Reshaping an antibody Fv against a Staphylococcus haemolyticus replication associated protein

The surface this antibody covers, on the replication associated protein of Staphylococcus haemolyticus, is largely helical. It is acidic at one end and rich in lysine and arginine at the other, with exposed aliphatic side chains along the way. All structures and outcomes described here come from computation, and none has been measured.

Target sequence: MKSVKEISEELEVSKQTVFNNIKRLNIETVKQDNTSFIKNDVDVEKIIQRVIRNKKKYGFESANVSSEKVKTDNKKKRI

Starting Fv: VH: QVQLQQSGAEVKKPGSSVKVSCKASGGSFSNNAMSWVRQAPGQGLEWMGGIDPLFGTANYAQKFQGRVTITADESTSTAYMELSSLRSEDTAVYYCAQFGVVEPGLSYWGKGTLVTVSS VL: SYVLTQPPSASGTPGQRVAISCSGSNSNSIVTFPHWYQQLPGAAPKLLIYSHSNRASGVPDRFSGSNSGTSASLAISRLQSEDEADYYCAASDLLKGTTVFGGGTKVTVL

Modelled complex:
């Protein structure tokens, strides 16, 4: 059993990012002492895998968007 | 169901290179990482490296860093492992294996490719 | 970065229970729980147990897995002659994308 807090700290993402991925996977959490936990270790692994892959995708897209943003920002500044 | 078809056995001389292929069928090639695992005669399983086909990024065991190159061709659903500067101790069966989506672990295995390195 | 340690061998007579340990060196908490693989003589490995205790499809219920802290265990109850094989634990670092196998355990049915 692992907490959302532990996952967020280890992956260096917000708790909300972890919760969003839990919601997308339709995984149930158990709340104890103001802390949300995942009981099933298979679910923990699925959540971690999804968060990591999305973080890599976002980092990849941010780098590409930064390059594209320079080009498209010139278009937007024509306002 | 994912099926992994590996290239045939090879006999190589020391100092040469070998490139083994692994074609996936019956599933999504890009869904999960493809690994290469070798087994020398009478020895255990040794993970060499893997590739995430979605990003084309490869990761290697430290022992093989600098000698192994793993690539993927999504258009043919084929992964490749190239091992350079071959030595007699590289004689082994080389497996490709893919992580499963439903059962997280190496769910699908090729039959193996025997590579024999002899002078 | 991490090592999985297994006993090199284990044995039992038909009908007995055999257990195999898999001990980790504890690197970080994004390393997966161990998976277990069976390799019958002359065959490719196959997934037996995933995420320390879940049986892969088609695996008999006499195979079970457990996890306790830094150690996992594979147990074979009602040992049969066809269980004579090599058994490997493995774990992955999900952030680095690397995998490590244990050294393997040869199970002999006496």
């Amino acid at each position: 059993m692992k907490s959302v807090k532990e996952i967020s700290e280890e992956l260096e993402v917000s708790k909300q990012t972890v919760f969003n991925n839990i919601k997308r996977l339709n995984i149930e959490t158990v709340k104890q002492d103001n802390t949300s936990f995942i009981k099933n270790d298979v679910d923990v692994e699925k959540i971690i895998q999804r968060v990591i892959r999305n973080k890599k995708k976002y980092g990849f897209e941010s780098a590409n968007v930064s390059s594209e943003k320079v080009k498209t920002d010139n278009k937007k500044k024509r306002i | 169901q994912v099926q992994l078809q590996q290239s045939g056995a090879e006999v190589k001389k020391p100092g040469s290179s070998v490139k083994v292929s692994c074609k996936a069928s019956g599933g999504s090639f890009s869904n999960n990482a493809m690994s290469w695992v070798r087994q020398a005669p009478g020895q255990g399983l040794e993970w060499m490296g893997g590739i995430d086909p979605l990003f084309g990024t490869a990761n290697y065991a430290q022992k093989f860093q600098g000698r192994v190159t793993i690539t993927a061709d999504e258009s043919t659903s084929t992964a490749y492992m190239e091992l350079s500067s071959l030595r007699s101790e590289d004689t082994a069966v080389y497996y490709c294996a893919q992580f499963g989506v439903v059962e997280p672990g190496l769910s699908y295995w090729g039959k193996g490719t025997l590579v024999t390195v002899s002078s | 970065s991490y090592v999985l340690t297994q006993p090199p061998s284990a044995s039992g007579t038909p009908g007995q229970r055999v257990a195999i340990s898999c001990s980790g060196s504890n690197s970080n908490s994004i390393v997966t729980f161990p998976h277990w693989y069976q390799q019958l003589p002359g065959a490719a490995p196959k997934l037996l147990i995933y995420s320390h205790s879940n049986r892969a499809s088609g695996v008999p219920d006499r195979f079970s897995g457990s996890n306790s802290g830094t150690s996992a265990s594979l147990a074979i109850s009602r040992l049969q002659s066809e269980d004579e094989a090599d058994y490997y634990c493995a774990a992955s670092d999900l952030l680095k994308g690397t995998t490590v196998f244990g050294g393997g355990t040869k199970v002999t049915v006496l």

Numbering is sequential along each chain. Antibody residues are marked heavy or light, and unmarked residues are the target's. At the start, heavy CDR-H1 and CDR-H2 face the basic group of R53, K56 and K57, while the light chain covers E10 and the stretch from D41 to Q49.

Trial 1 combines heavy L54E, heavy F55Y and light Y50S. The original leucine lies against R53, the phenylalanine against K56 and K57, and the tyrosine against V42. Predicted affinity decreases, so the starting design remains the running best. The variant cannot be placed reliably, but lost packing may outweigh any attraction between the glutamate and the basic patch.

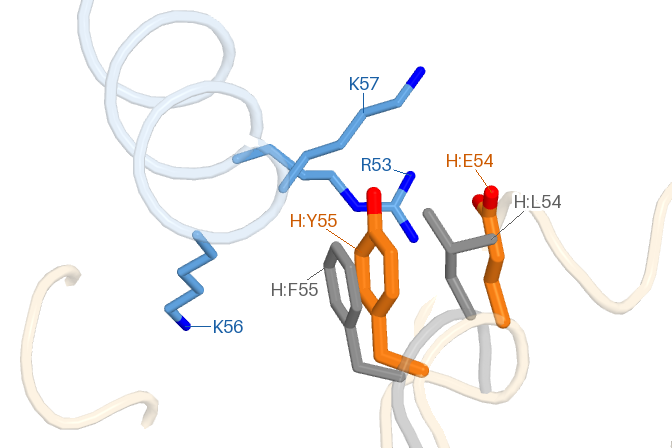
Heavy L54E and F55Y beside R53, K56 and K57, with old side chains gray, new ones orange and target residues blue. In every panel, a dashed line is a polar contact in that particular model; the text follows the consensus of the predictions, so the two can differ.

Trial 2 revisits those two heavy positions with L54W and F55L, and adds light H52Y, replacing a histidine hydrogen bonded to D41. Predicted affinity increases, and all three are carried forward. The tryptophan spans R53, K57 and Y58 and makes a backbone hydrogen bond with K57, the leucine meets R53, K56 and K57, and the tyrosine has no persistent contact. Light L95 also gains a backbone hydrogen bond with K56. An indole suits the long stems of basic side chains, a plausible though unisolated source of the gain.

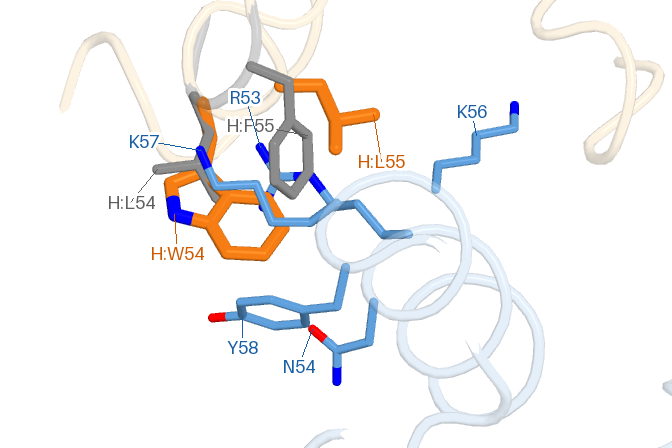
Heavy L54W and F55L among R53, K56, K57 and Y58.

In trial 3, heavy L55R replaces that new leucine, and light Y50K replaces the framework tyrosine on V42. The pair is predicted to be severely damaging, and no dependable pose emerges. Arginine probably repels the basic patch, while lysine is a poor substitute for a ring against valine.

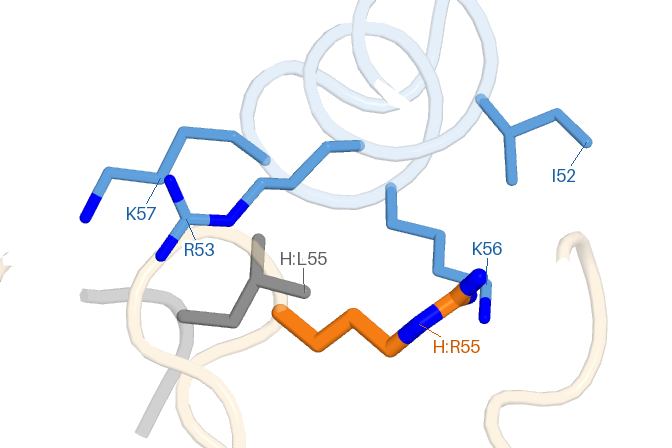
Heavy L55R near I52, R53, K56 and K57.

Trial 4 makes heavy D52S at the salt bridge with R53, light Y50W over V42, and light L95A where leucine contacts I52 and K56. Predicted affinity is much lower. With the binding mode uncertain, the lost charge, the bulkier ring and the reduced packing are all candidate causes.

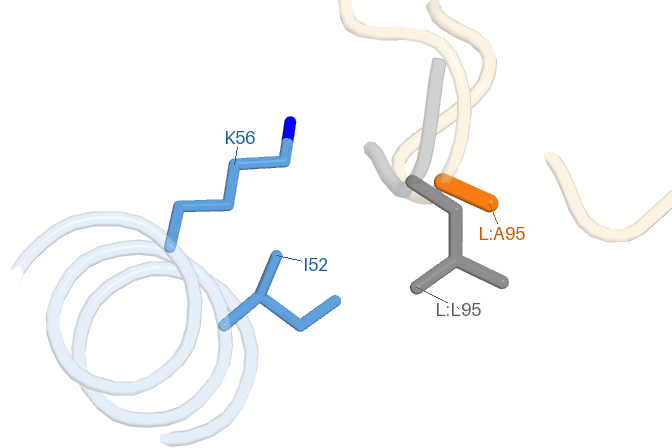
Light L95A beside I52 and K56.

Trial 5 introduces heavy V101E and light H35D, at residues that only graze K46 and E45 respectively. These are predicted to be strongly deleterious, and the complex has no convincing geometry. So little direct contact is at stake that repulsion from E45, or the cost of burying charge, seems the likelier explanation.

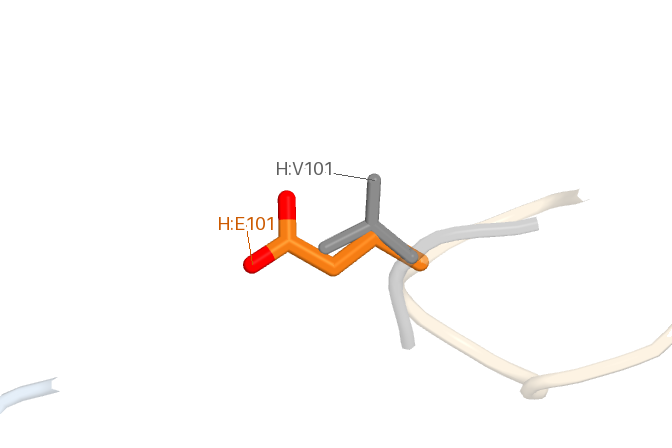
Heavy V101E, with no target residue close enough to draw.

Trial 6 pairs heavy S28T, at a serine with no lasting target contact, with heavy N31F, at an asparagine that brushes R53. The combination is predicted to be beneficial and joins the running best. Heavy F31 makes a backbone hydrogen bond with R53, the threonine stays free, and light Y52 settles on D41. Asparagine made that same bond in the starting design, so the contacts explain little.

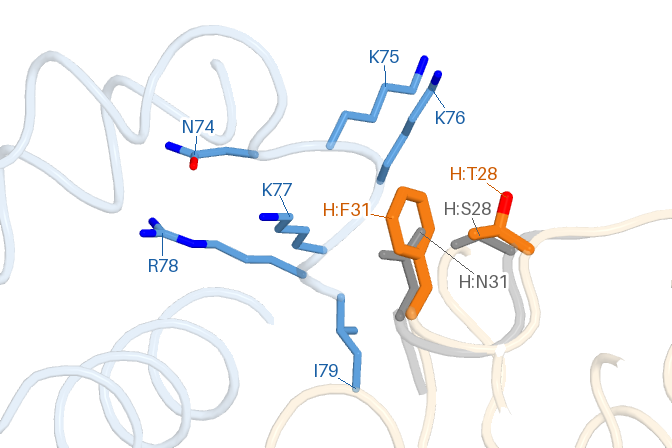
Heavy S28T and N31F with target residues N74 to I79.

Trial 7 tries heavy L55Y, where leucine rests on K56 and K57, and heavy P104W, where proline fits against V42, E45 and K46. Predicted affinity decreases sharply, with no trustworthy pose. A tryptophan may simply not fit where the compact proline meets the helix, although the tyrosine could contribute.

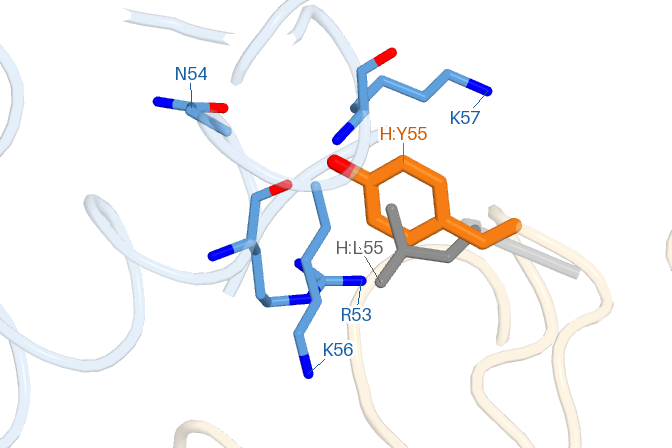
Heavy L55Y alongside R53, N54, K56 and K57.

Trial 8 changes two valines with glancing contacts: heavy V102N near V42 and K46, and light V31A near E10, L11 and I48. Predicted affinity is higher, and both are kept. The new residues remain marginal, while light I30 gains E6 and heavy P104 loses K46. Perhaps the smaller alanine lets CDR-L1 sit more comfortably.

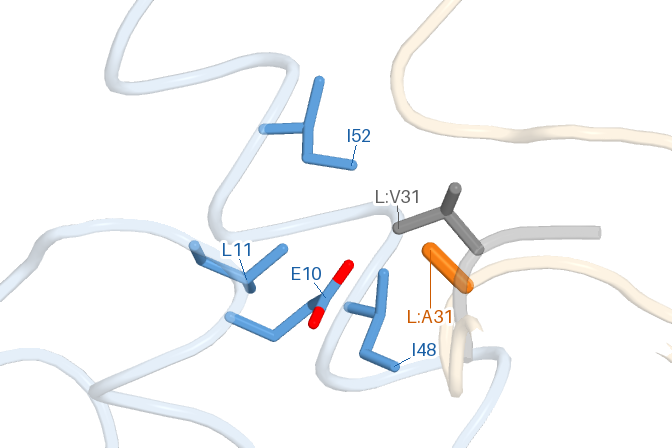
Light V31A near E10, L11, I48 and I52.

In trial 9, heavy W54V replaces the indole spanning R53, K57 and Y58, and light S51T alters a serine that contacts D41 and V42 and hydrogen bonds to E45. Together they are predicted to be highly damaging. The threonine preserves the serine's contacts and light H35 gains a hydrogen bond to E45, but the valine loses hold of the target. That points to the missing indole.

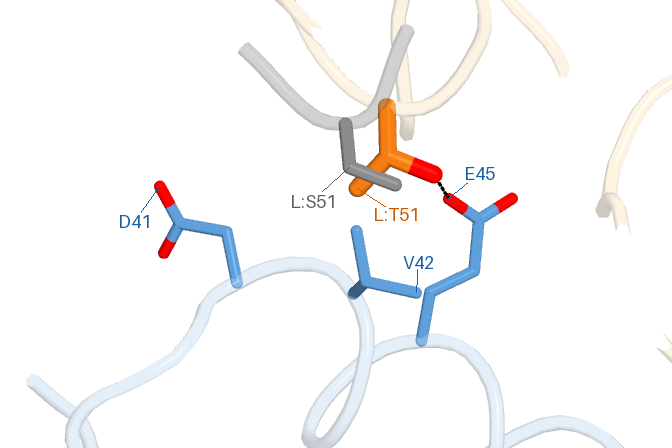
Light S51T against D41, V42 and E45.

Trial 10 brings light F33M, at a ring lying across V44, E45 and I48, and light Y52F, at the tyrosine on D41. Predicted affinity is far lower, and the pose is unresolved. Flexible methionine may cover the helix less well than a flat ring, but the lost hydroxyl cannot be excluded.

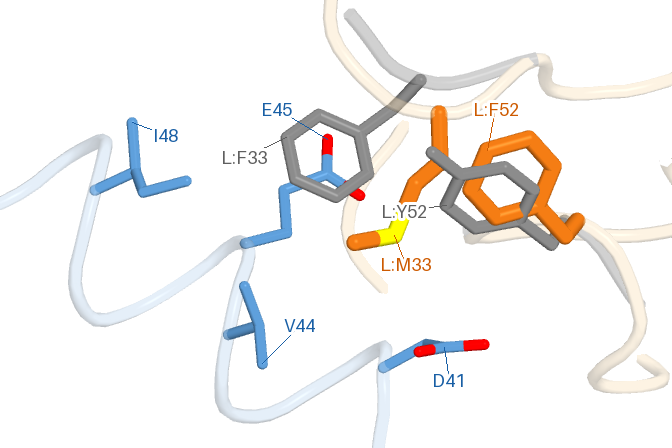
Light F33M and Y52F with D41, V44, E45 and I48.

Trial 11 exchanges three aromatics for small polar residues: heavy F31N at the backbone bond with R53, heavy W54S over R53, K57 and Y58, and light Y52N on D41. The set is predicted to be very deleterious. Both asparagines hydrogen bond to the target, but the serine scarcely reaches R53 and K57, and heavy N32 loses its bond to Q49. New polar contacts apparently cannot replace the tryptophan's broad packing.

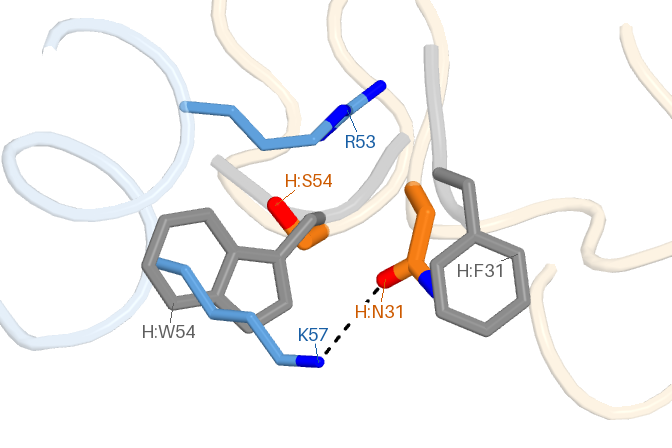
Heavy F31N and W54S beside R53 and K57.

Trial 12 makes light S51V, at the serine bonded to E45, and light L95V, at a leucine now touching L11 and I52. The pair is predicted to be advantageous and enters the running best. Light V51 lies against D41, V42 and E45, and light V95 keeps I52 and makes a backbone hydrogen bond with K56. Light L94 gains E45, while light N54 loses V42. Nonpolar packing around the glutamate seems to compensate for the lost hydroxyl.

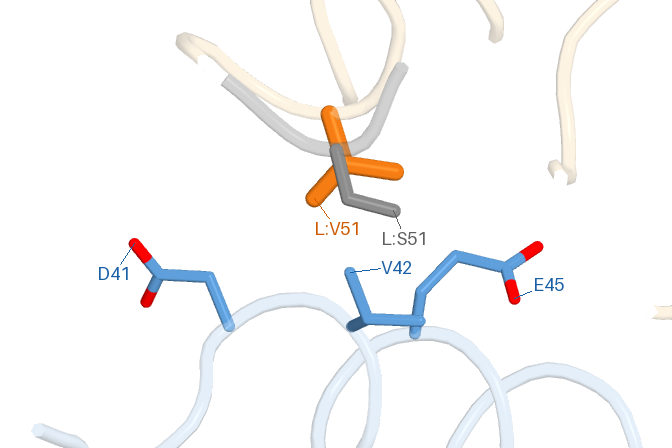
Light S51V against D41, V42 and E45.

Trial 13 tests heavy F31N, at the backbone bond with R53, and heavy N102T, on the fringe of V42 and K46. The result is predicted to be roughly neutral, and the running best stands. The contacts are unchanged, consistent with neither side chain doing much at the interface.

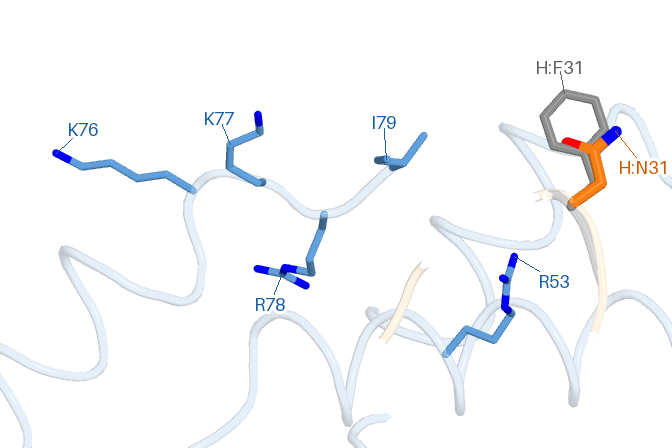
Heavy F31N with R53 and K76 to I79.

Trial 14 takes the same heavy F31N and N102T and adds light A31V, where alanine lightly touches L11 and I48. Predicted affinity decreases greatly. The Fv adopts a different pose, with heavy N31 bonded to R24 and the valine off the target. Comparison with trial 13 implicates the valine in this background, possibly through crowding.

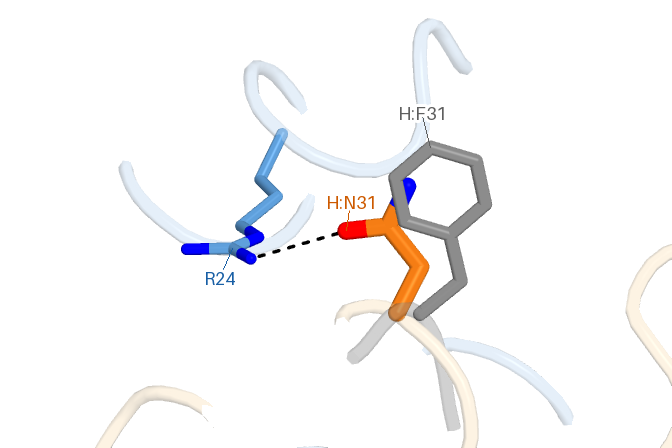
Heavy F31N near R24.

Trial 15 combines heavy D52Y at the R53 salt bridge, heavy L55F on K56 and K57, and light I30L on K2, E6, I7 and E10. Predicted affinity is much lower. The pose shifts: the tyrosine meets I52, the phenylalanine keeps only K56, and the leucine loses I7. Backbone bonds with R53 and K57 also disappear, suggesting that the salt bridge helps hold the heavy loops in register.

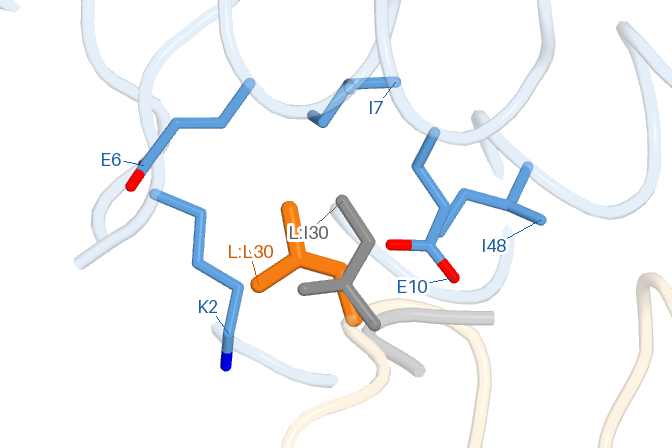
Light I30L among K2, E6, I7 and E10.

Trial 16 applies just heavy F31N, at the R53 backbone bond, and light A31V, beside L11 and I48. This is predicted to be severely damaging. The pose again changes, and neither new residue holds a contact. Heavy N102T is therefore not needed for the loss, and suspicion stays on the valine.

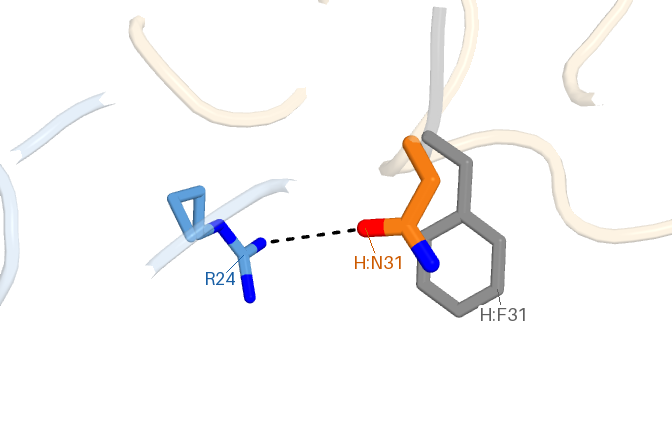
Heavy F31N shown with R24.

Trial 17 joins heavy F31N and N102T, by R53 and by V42 and K46, to light P34K, at a proline without stable target contact. Predicted affinity increases, and all three are retained. The lysine makes no consistent contact either, heavy N31 keeps the backbone bond, and light S29 loses its hydrogen bond to E10. Since the heavy pair alone is predicted to be neutral, the lysine appears responsible. The contacts do not say why, though loop shape or longer-range attraction to the acidic surface might.

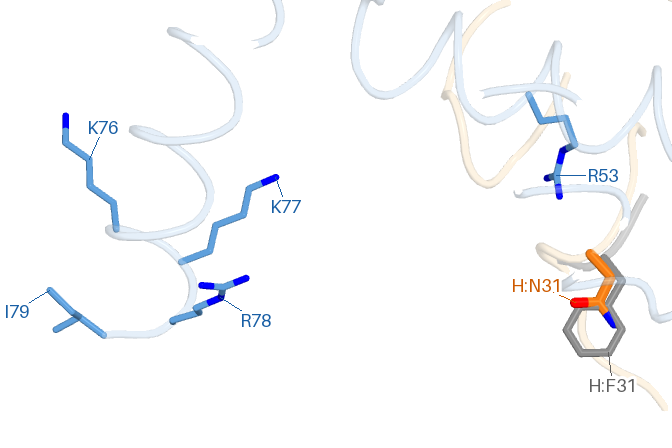
Heavy F31N beside R53 and K76 to I79.

Trial 18 makes heavy P53H and light D93N, at residues not engaged with the target, and light A31V, where alanine now rests on I48. The mutations are predicted to be tolerated, with no clear gain, and are not kept. The valine also rests on I48, the other two stay unengaged, and heavy S30 and N31 lose their backbone bonds with R53. The cost of this valine evidently depends on the surrounding sequence.

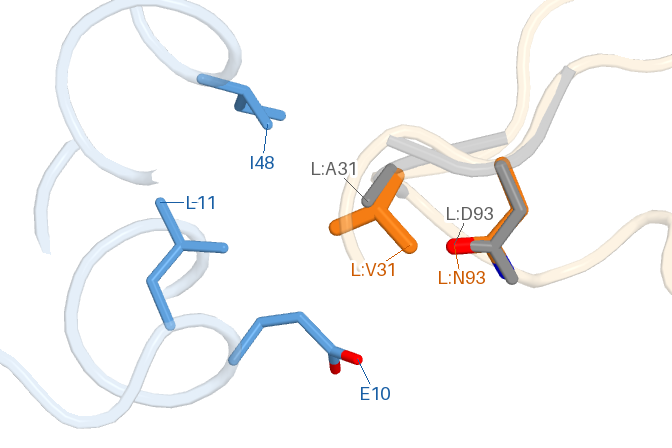
Light A31V and D93N near E10, L11 and I48.

The best design overall comes from trial 17, with predicted affinity far higher than at the start and a confidently modelled interface. It carries heavy S28T, L54W, F55L and V102T, and light V31A, P34K, S51V, H52Y and L95V.

Final Fv: VH: QVQLQQSGAEVKKPGSSVKVSCKASGGTFSNNAMSWVRQAPGQGLEWMGGIDPWLGTANYAQKFQGRVTITADESTSTAYMELSSLRSEDTAVYYCAQFGVTEPGLSYWGKGTLVTVSS VL: SYVLTQPPSASGTPGQRVAISCSGSNSNSIATFKHWYQQLPGAAPKLLIYVYSNRASGVPDRFSGSNSGTSASLAISRLQSEDEADYYCAASDLVKGTTVFGGGTKVTVL

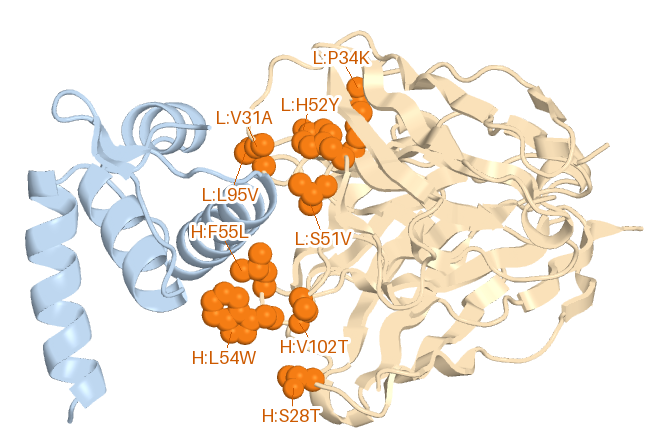
The final complex, with the target pale blue, the binder pale orange and side chains that differ from the start as orange spheres.

At the basic end of this target, the predictions favor an aspartate at heavy 52 to pair with R53, a tryptophan at heavy 54 to cover R53, K57 and Y58, and a leucine at heavy 55 against K56 and K57. Heavy 30 and 31 contribute backbone hydrogen bonds, and heavy 31 accepts asparagine or phenylalanine.

From D41 to I52, they favor mostly nonpolar packing despite the acidic residues: a compact proline at heavy 104, aromatics at light 33, 50 and 52, and aliphatic side chains at light 51, 94 and 95. Light I30 covers the target's N-terminal segment, alanine is the safer choice at light 31, and lysine at light 34 seems to help indirectly.

They disfavor small residues at heavy 54, loss of the heavy 52 carboxylate, positive charge at heavy 55, bulk at heavy 104, acids at heavy 101 and light 35, and replacement of light F33 or Y50. Those warnings all come from mutations made in combination, so each is an inference about the individual position.